User: A single tryptophan sits among the methionines and tyrosines of this site, on a DUF1795 domain-containing protein from Corticibacter populi. I have a 76-residue minibinder designed against it.

Target: MPAATDLSRRTRQGFVAHHLPPWPLEQGAIKGLWARILLMHSFPVVGGDGQRRVSRLSGTGRAGHVAVLAAALLMLAGCGPKKGEWREVQWDETGLRFQVPCKPKESDKPITLGVLTVPMQMQSCHADGAMYAVASAPLPDLSQVDDALTHWRQSNLQAMGLMEEDGALPAGRTHVPTGALTVPGSLRVQGMGHDRVSDQALHVEALWFAAVRQQQPRIYYAVIYSAEPQPAAAKAFMDGIALP

Starting binder: MEPALFLRIAKAYHDDDDAAYRRYLREYVRLARSLGLGFDFEELEGVDSTEETVDRPPFFELFMAPSMGLFKPLKR

Structure prediction before any mutation:
């Protein structure tokens, strides 16, 4: 099978380049790698000059009017779910439906996964001592799903100190959300790890999976971090993940 | 008991508490540098040696890249 032409792409460096990045990820001593990823322009940066002027309006009766307007706006915004209340989020761009006890912030950034650079998108929030995140990126082609999920899982687990002592990946358990592909990398892992930078304990429950949406393969990651296990919250979060 | 720094950064970010976020992130960067790990925070800190110019440490990398960015070798 010659897959020669177009598929040559994976026969040459592409194929070899699926050698993991590995673990030691650190060993991949690649300088400045992330710097060449132009920050996705979805960051909501505003020039900081305006804020400094605001501090001088500490004022008086005028400040009172501003405070009343701000309070009114906050009351209007508060008509939706409150922090701590679980709400369902439909993430139309990725097809993911999930639930979290807080209003997520969106962000996105190009990320390198092995030799692929993918436009990764994330929604995350924090409530009750836990940080929740979901992330997704498209892949160029379905044949890359297995390697991408493996690299992602290996990198995440290594970073959080959840690899076995002999360097093996923990077995994890199979978890295929509704609507997702049944692939070997559809795995759920939990454990008490630690953040390698601070060496502080961190409980992690994580799920990797993949799907095809509108003829495009996508990989997904869902994670809850907390100082100690929160089994009810983790179950609610993980059970709420689907691709309707 | 005080939550891990990783979680304190996440909380400050999501609460829009910029002062706490920058303070915790600066400590995190300091620890990462002492280990030779992490993504390149130097571009953000090297722009200005004062805290007011750290416009945006990339929160995204802390949570999507604990494996992909935080543990990459630092740019020397």
């Amino acid at each position: 099978m010659p897959a020669a032409t177009d598929l040559s792409r994976r026969t040459r460096q592409g194929f070899v380049a699926h050698h993991l990045p590995p673990w030691p990820l650190e060993q991949g001593a690649i300088k400045g790698l992330w710097a060449r990823i132009l920050l996705m322009h979805s960051f909501p940066v505003v020039g900081g000059d305006g804020q400094r002027r605001v501090s001088r309006l500490s004022g008086t009766g005028r400040a009172g009017h501003v405070a009343v307007l701000a309070a009114a706006l906050l009351m209007l915004a508060g008509c939706g779910p409150k922090k701590g209340e679980w709400r369902e989020v439909q993430w139309d761009e990725t097809g993911l439906r999930f639930q979290v006890p807080c209003k997520p912030k969106e962000s996105d950034k190009p990320i390198t996964l092995g030799v692929l650079t993918v436009p990764m998108q994330m929604q995350s929030c924090h409530a009750d001592g836990a940080m929740y995140a979901v992330a997704s990126a498209p892949l160029p082609d379905l044949s890359q799903v297995d390697d991408a999920l493996t690299h992602w899982r290996q990198s995440n687990l290594q970073a959080m100190g959840l690899m076995e002592e002999d360097g093996a990946l923990p077995a994890g358990r199979t978890h295929v959300p509704t609507g997702a592909l049944t692939v070997p990398g559809s795995l759920r892992v939990q454990g008490m790890g630690h953040d390698r930078v601070s060496d502080q304990a961190l409980h992690v429950e994580a799920l990797w999976f993949a799907a095809v949406r509108q003829q495009q393969p996508r990989i997904y990651y869902a994670v809850i971090y907390s100082a100690e296990p929160q089994p009810a919250a983790a179950k609610a979060f993980m059970d709420g993940i689907a691709l309707p | 008991m005080e939550p891990a720094l990783f979680l304190r950064i996440a909380k400050a970010y999501h609460d829009d508490d910029d002062a706490a976020y920058r303070r915790y992130l600066r400590e995190y960067v300091r620890l990462a540098r002492s280990l030779g790990l992490g993504f390149d925070f130097e571009e953000l800190e090297g722009v200005d040696s004062t805290e007011e110019t750290v416009d945006r440490p990339p929160f995204f990398e802390l949570f999507m890249a604990p494996s992909m960015g935080l543990f990459k070798p630092l740019k020397r």

Advisor: That is the target's W152, on a helix beside a largely hydrophobic face of strands. Every structure and binding effect here is predicted, not measured.

User: The binder's P66, in helix 4, only grazes the target's A159. Does P66F retain, exceed or fall short of the starting design's binding?

Advisor: It is predicted to exceed it and becomes the incumbent. The pose shifts, and F66 lies against the target's M160, D195, L202 and Y225. The ring probably fills space that proline leaves empty, and removing proline may also steady the helix.

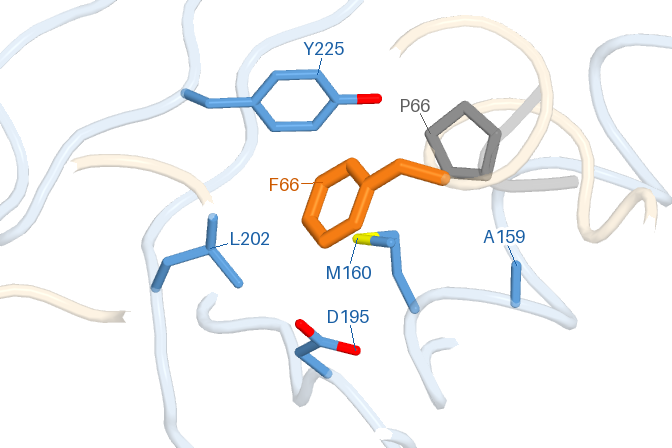
P66F near target A159, M160, D195, L202 and Y225, with the old side chain gray, the new one orange and target residues blue. In every panel, a dashed line is a polar contact in that particular model; the text counts only contacts that most of the models share.

User: Nearby, binder M64 touches the target's I111 and M120. Would swapping in M64F be an upgrade?

Advisor: Yes, a predicted upgrade, so the incumbent is now M64F/P66F. F64 keeps both partners, while binder M68 gains target S155 and binder S67 loses a hydrogen bond to target Y225. A larger, stiffer side chain may fit this greasy patch more snugly.

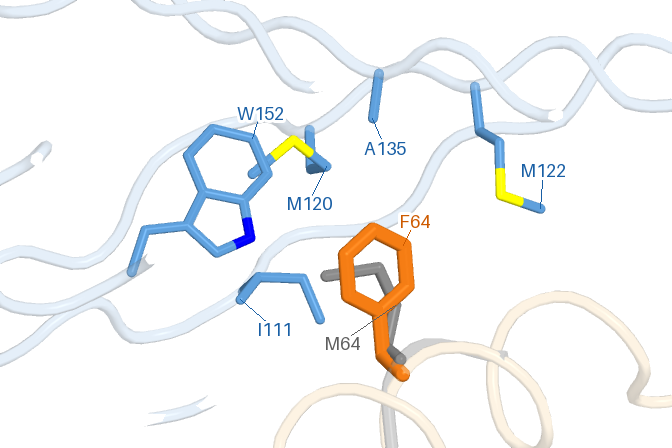
M64F with target I111, M120, M122, A135 and W152.

User: H14, in binder helix 1, contacts target K105, S124, C125, H126 and M131, hydrogen bonding to the S124 side chain and the S124 and C125 backbone. How does binding shift, if at all, with H14N?

Advisor: Predicted binding doesn't shift. N14 keeps only C125 and H126, bonding to the H126 backbone, and binder Y13 gains a backbone hydrogen bond to target K105. These new bonds may offset the losses.

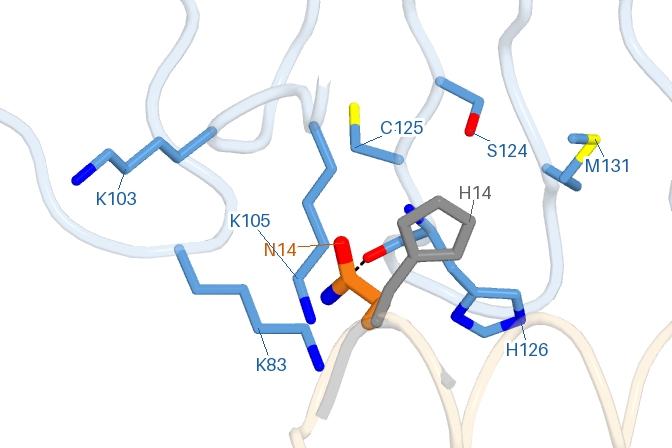
H14N beside target K105, S124, C125, H126 and M131.

User: I only have budget for improvements. Does H14N/D40A qualify? Binder loop residue D40 has no stable target partner.

Advisor: It doesn't; computed binding is flat. N14 behaves as before and A40 finds no partner, so the lost charge seems unimportant.

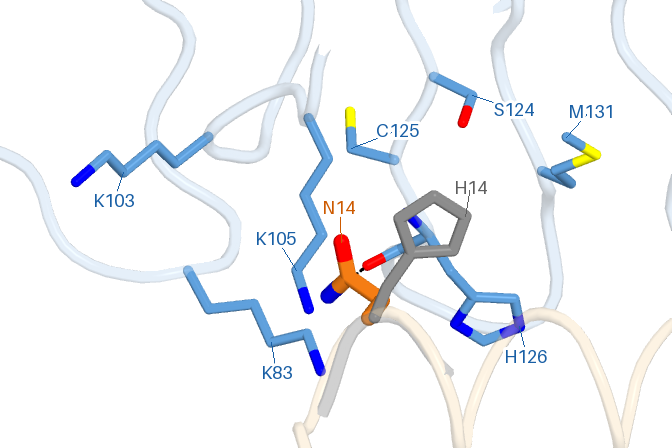
H14N from H14N/D40A, near target S124, C125 and H126.

User: How should H14N/K72R rank against the incumbent? K72, in binder strand 2, makes no lasting target contact.

Advisor: Level with it in the predictions. N14 again bonds to the target's H126 backbone, and R72 keeps a positive charge without engaging the target.

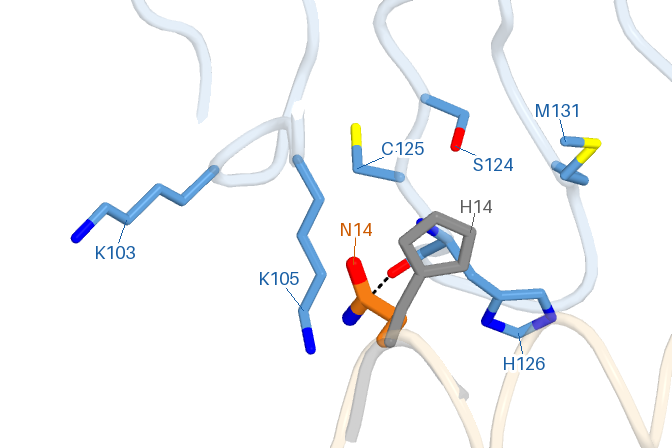
H14N from H14N/K72R, near target S124, C125 and H126.

User: Binder loop residue V47 also lacks a steady partner. Does V47A/K72R retain, exceed or fall short of the incumbent's binding?

Advisor: It is expected to retain it. Neither new side chain settles on the target, which probably explains the indifference.

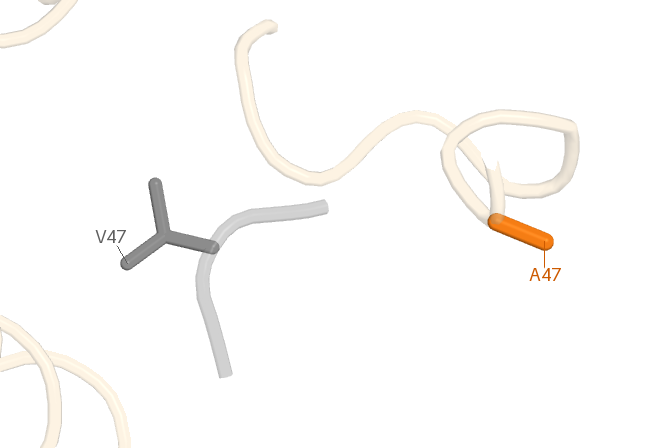
V47A, with the old binder overlaid on the new pose and no target residue close enough to draw.

User: Suppose R8K/H14F goes into helix 1, where R8 brushes target Q200 and H14 has its hydrogen bond network. An upgrade?

Advisor: No, more of a wash in the model. K8 has no steady contact, and F14 keeps histidine's neighbours without the hydrogen bonds. Binder D15 also loses its salt bridge to target K83. Taken with H14N, this suggests that histidine's particular bonds are dispensable.

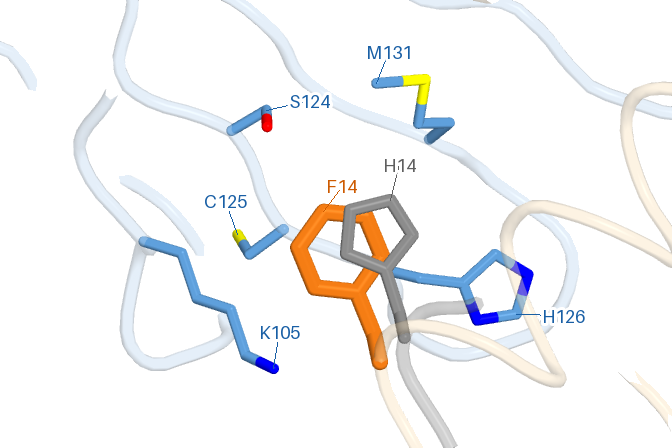
H14F against target K105, S124, C125, H126 and M131.

User: P58, in the loop before binder helix 4, has no regular target contact. Does P58S shift binding?

Advisor: No shift is predicted. S58 stays off the target too. Elsewhere, binder Y13 gains its backbone bond to target K105 and binder F41 leaves target K109 and I111, to no apparent net effect.

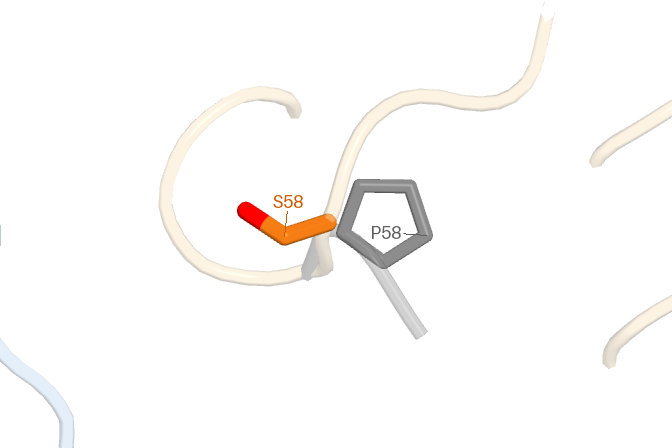
P58S, with no target residue close enough to draw.

User: Its neighbour P57 has no stable partner either. Does P57I/P58S qualify for my budget?

Advisor: It qualifies; predicted binding goes up, and both mutations join the incumbent. Neither residue holds on to the target, so contacts don't explain the gain. Since P58S alone is neutral, P57I matters, though possibly only alongside S58. Replacing both prolines might let helix 4 settle better.

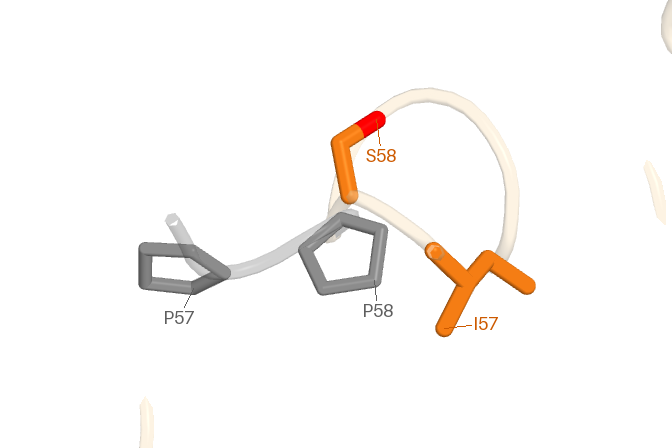
P57I/P58S, with no target residue close enough to draw.

User: L5, in binder helix 1, hydrogen bonds through its backbone to target Q200. Where does L5Y rank against the new incumbent?

Advisor: Level, as modelled. Y5 keeps the bond, which needs no particular side chain, and its ring adds no contact.

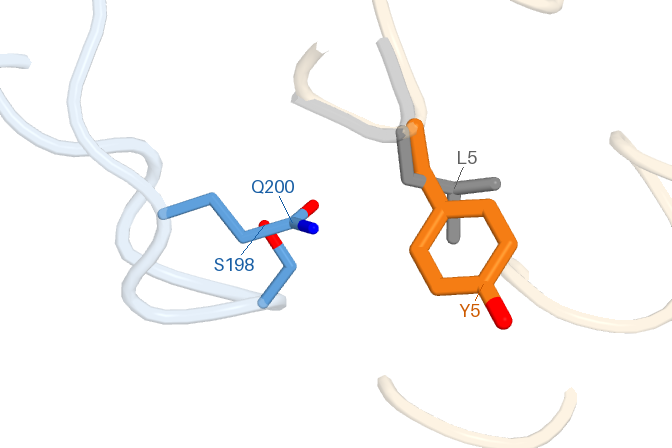
L5Y near target S198 and Q200.

User: E61, in binder helix 4, forms a salt bridge with target K109. Does E61D retain, exceed or fall short of the incumbent's binding?

Advisor: It retains it, by prediction. D61 still pairs with K109, whose flexible side chain can probably accommodate the shorter acid.

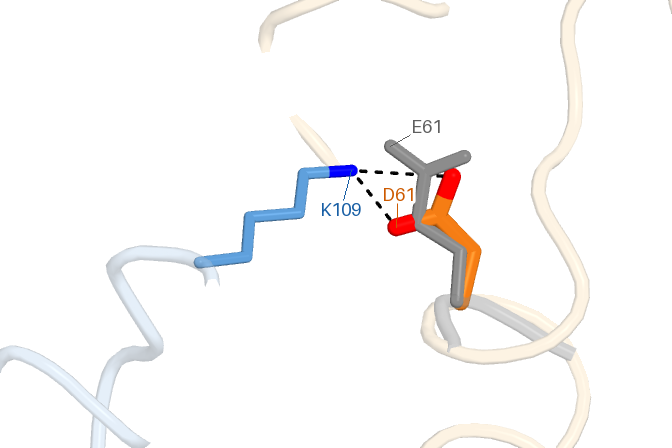
E61D beside target K109.

User: L35, in binder helix 2, rests on target V197. Would L35M be an upgrade?

Advisor: No, a computed wash. M35 rests on the same valine, and either hydrophobic side chain seems enough to cover it.

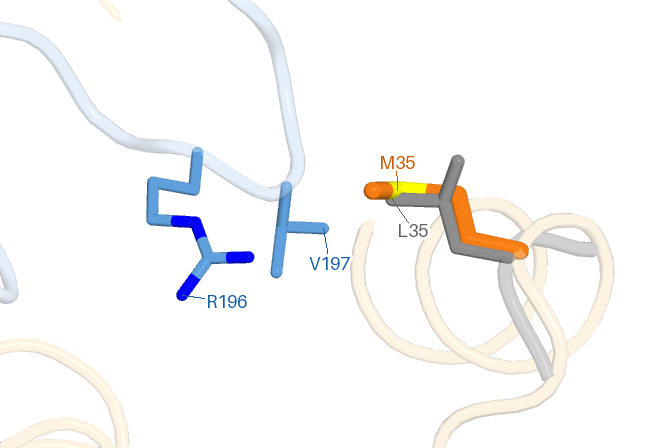
L35M near target R196 and V197.

User: A4, in the binder's opening loop, touches target Q200. How does binding move with A4S?

Advisor: It isn't expected to move. S4 still touches Q200, but its hydroxyl finds no hydrogen bond on the target. Binder M1 gains a backbone bond to target E228 without evident benefit.

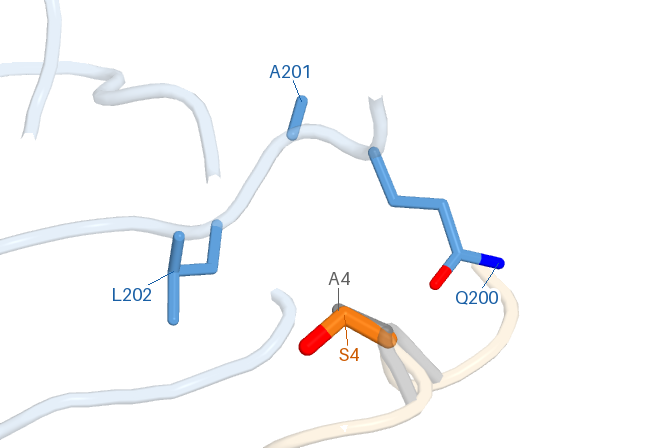
A4S near target Q200, A201 and L202, with the old binder overlaid on the new pose.

User: Y28, in binder helix 2, contacts target D195 and V197 and hydrogen bonds to D195. Does Y28H earn a place in the budget?

Advisor: It doesn't; modelled binding is flat. The shorter H28 keeps V197 but loses D195, so that hydrogen bond seems to contribute little.

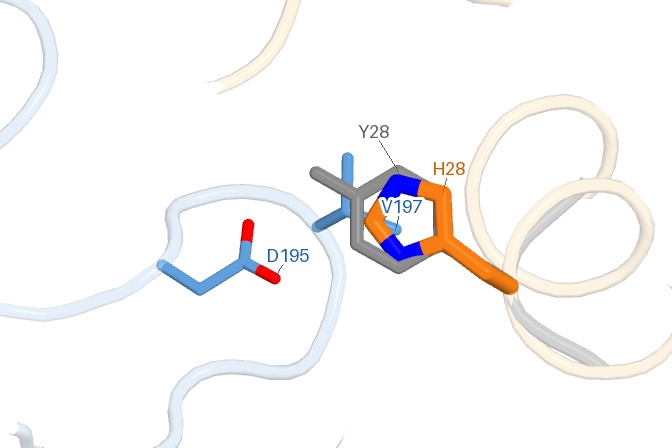
Y28H with target D195 and V197.

User: S67, in binder helix 4, touches target Y225 and makes a backbone hydrogen bond to N156. How should S67Q rank?

Advisor: Level with the incumbent, as computed. Q67 keeps the backbone bond, adds hydrogen bonds to target W152 and N156, and touches Y221 instead of Y225. The cost of stripping water from a flexible polar side chain may cancel the benefit.

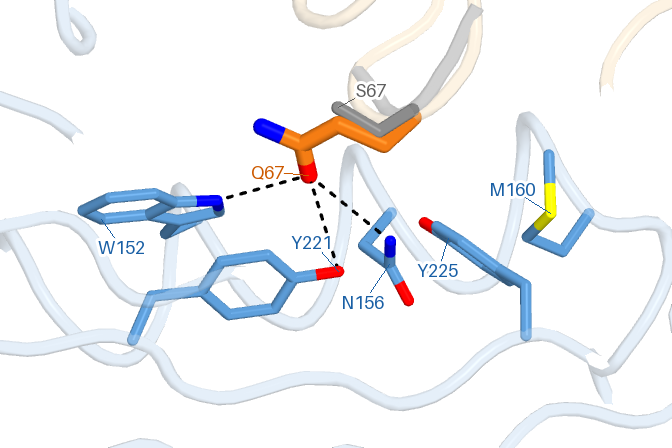
S67Q among target W152, N156, M160, Y221 and Y225.

User: Binder M68, next along, lies against target L113, W152 and S155. Does M68T retain, exceed or fall short of the incumbent's binding?

Advisor: It is predicted to retain it, although T68 only skims target W152, S155, N156 and A159. Perhaps the nearby phenylalanines anchor the helix well enough.

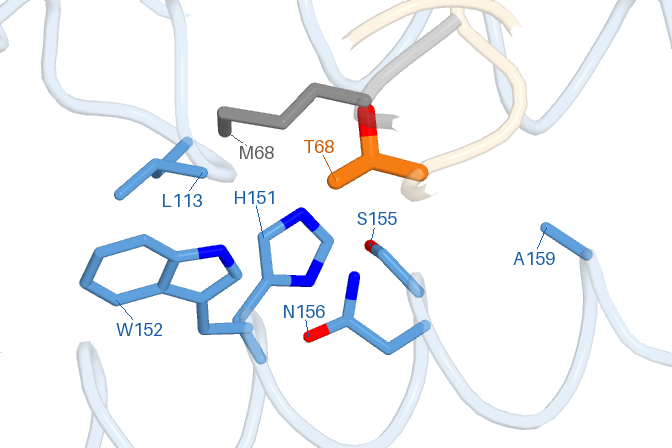
M68T near target L113, W152, S155, N156 and A159.

User: Which design is best overall, and what does this target want?

Advisor: P57I/P58S/M64F/P66F is predicted to bind far better than the start, with a confidently modelled interface.

Final binder: MEPALFLRIAKAYHDDDDAAYRRYLREYVRLARSLGLGFDFEELEGVDSTEETVDRISFFELFFAFSMGLFKPLKR

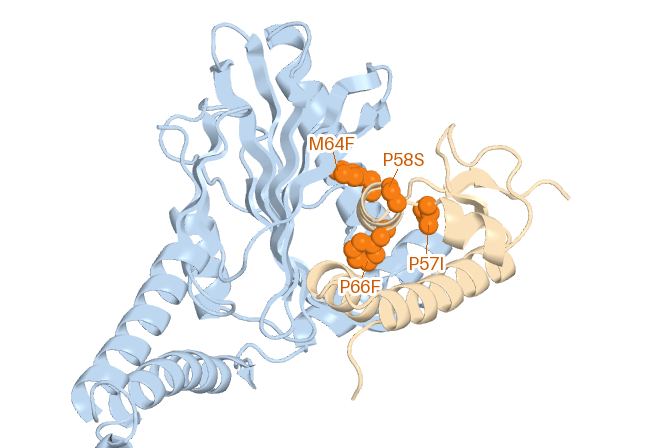
The final complex, with the target pale blue, the binder pale orange and changed side chains as orange spheres.

The predictions favor an aromatic face on binder helix 4. F64 meets the target's I111, M120 and W152, while F66 meets its M160, L202 and Y225. Binder F60 and F63, never mutated here, spread over the target's strands around M122. The preceding loop does better with I57 and S58 than with two prolines.

Around this core, binder L7 covers target L202 and Y225, and helix 2 offers hydrophobic side chains to target V197. Either acid at binder position 61 pairs with target K109, and position 14 accepts histidine, asparagine or phenylalanine.

No variant is predicted to be clearly worse than its incumbent, so the cautions are modest. Avoid leaving the space at binder position 66 unfilled, and avoid judging a design by its hydrogen bonds alone: adding them at 67 or removing them at 14 and 28 leaves predicted binding about the same.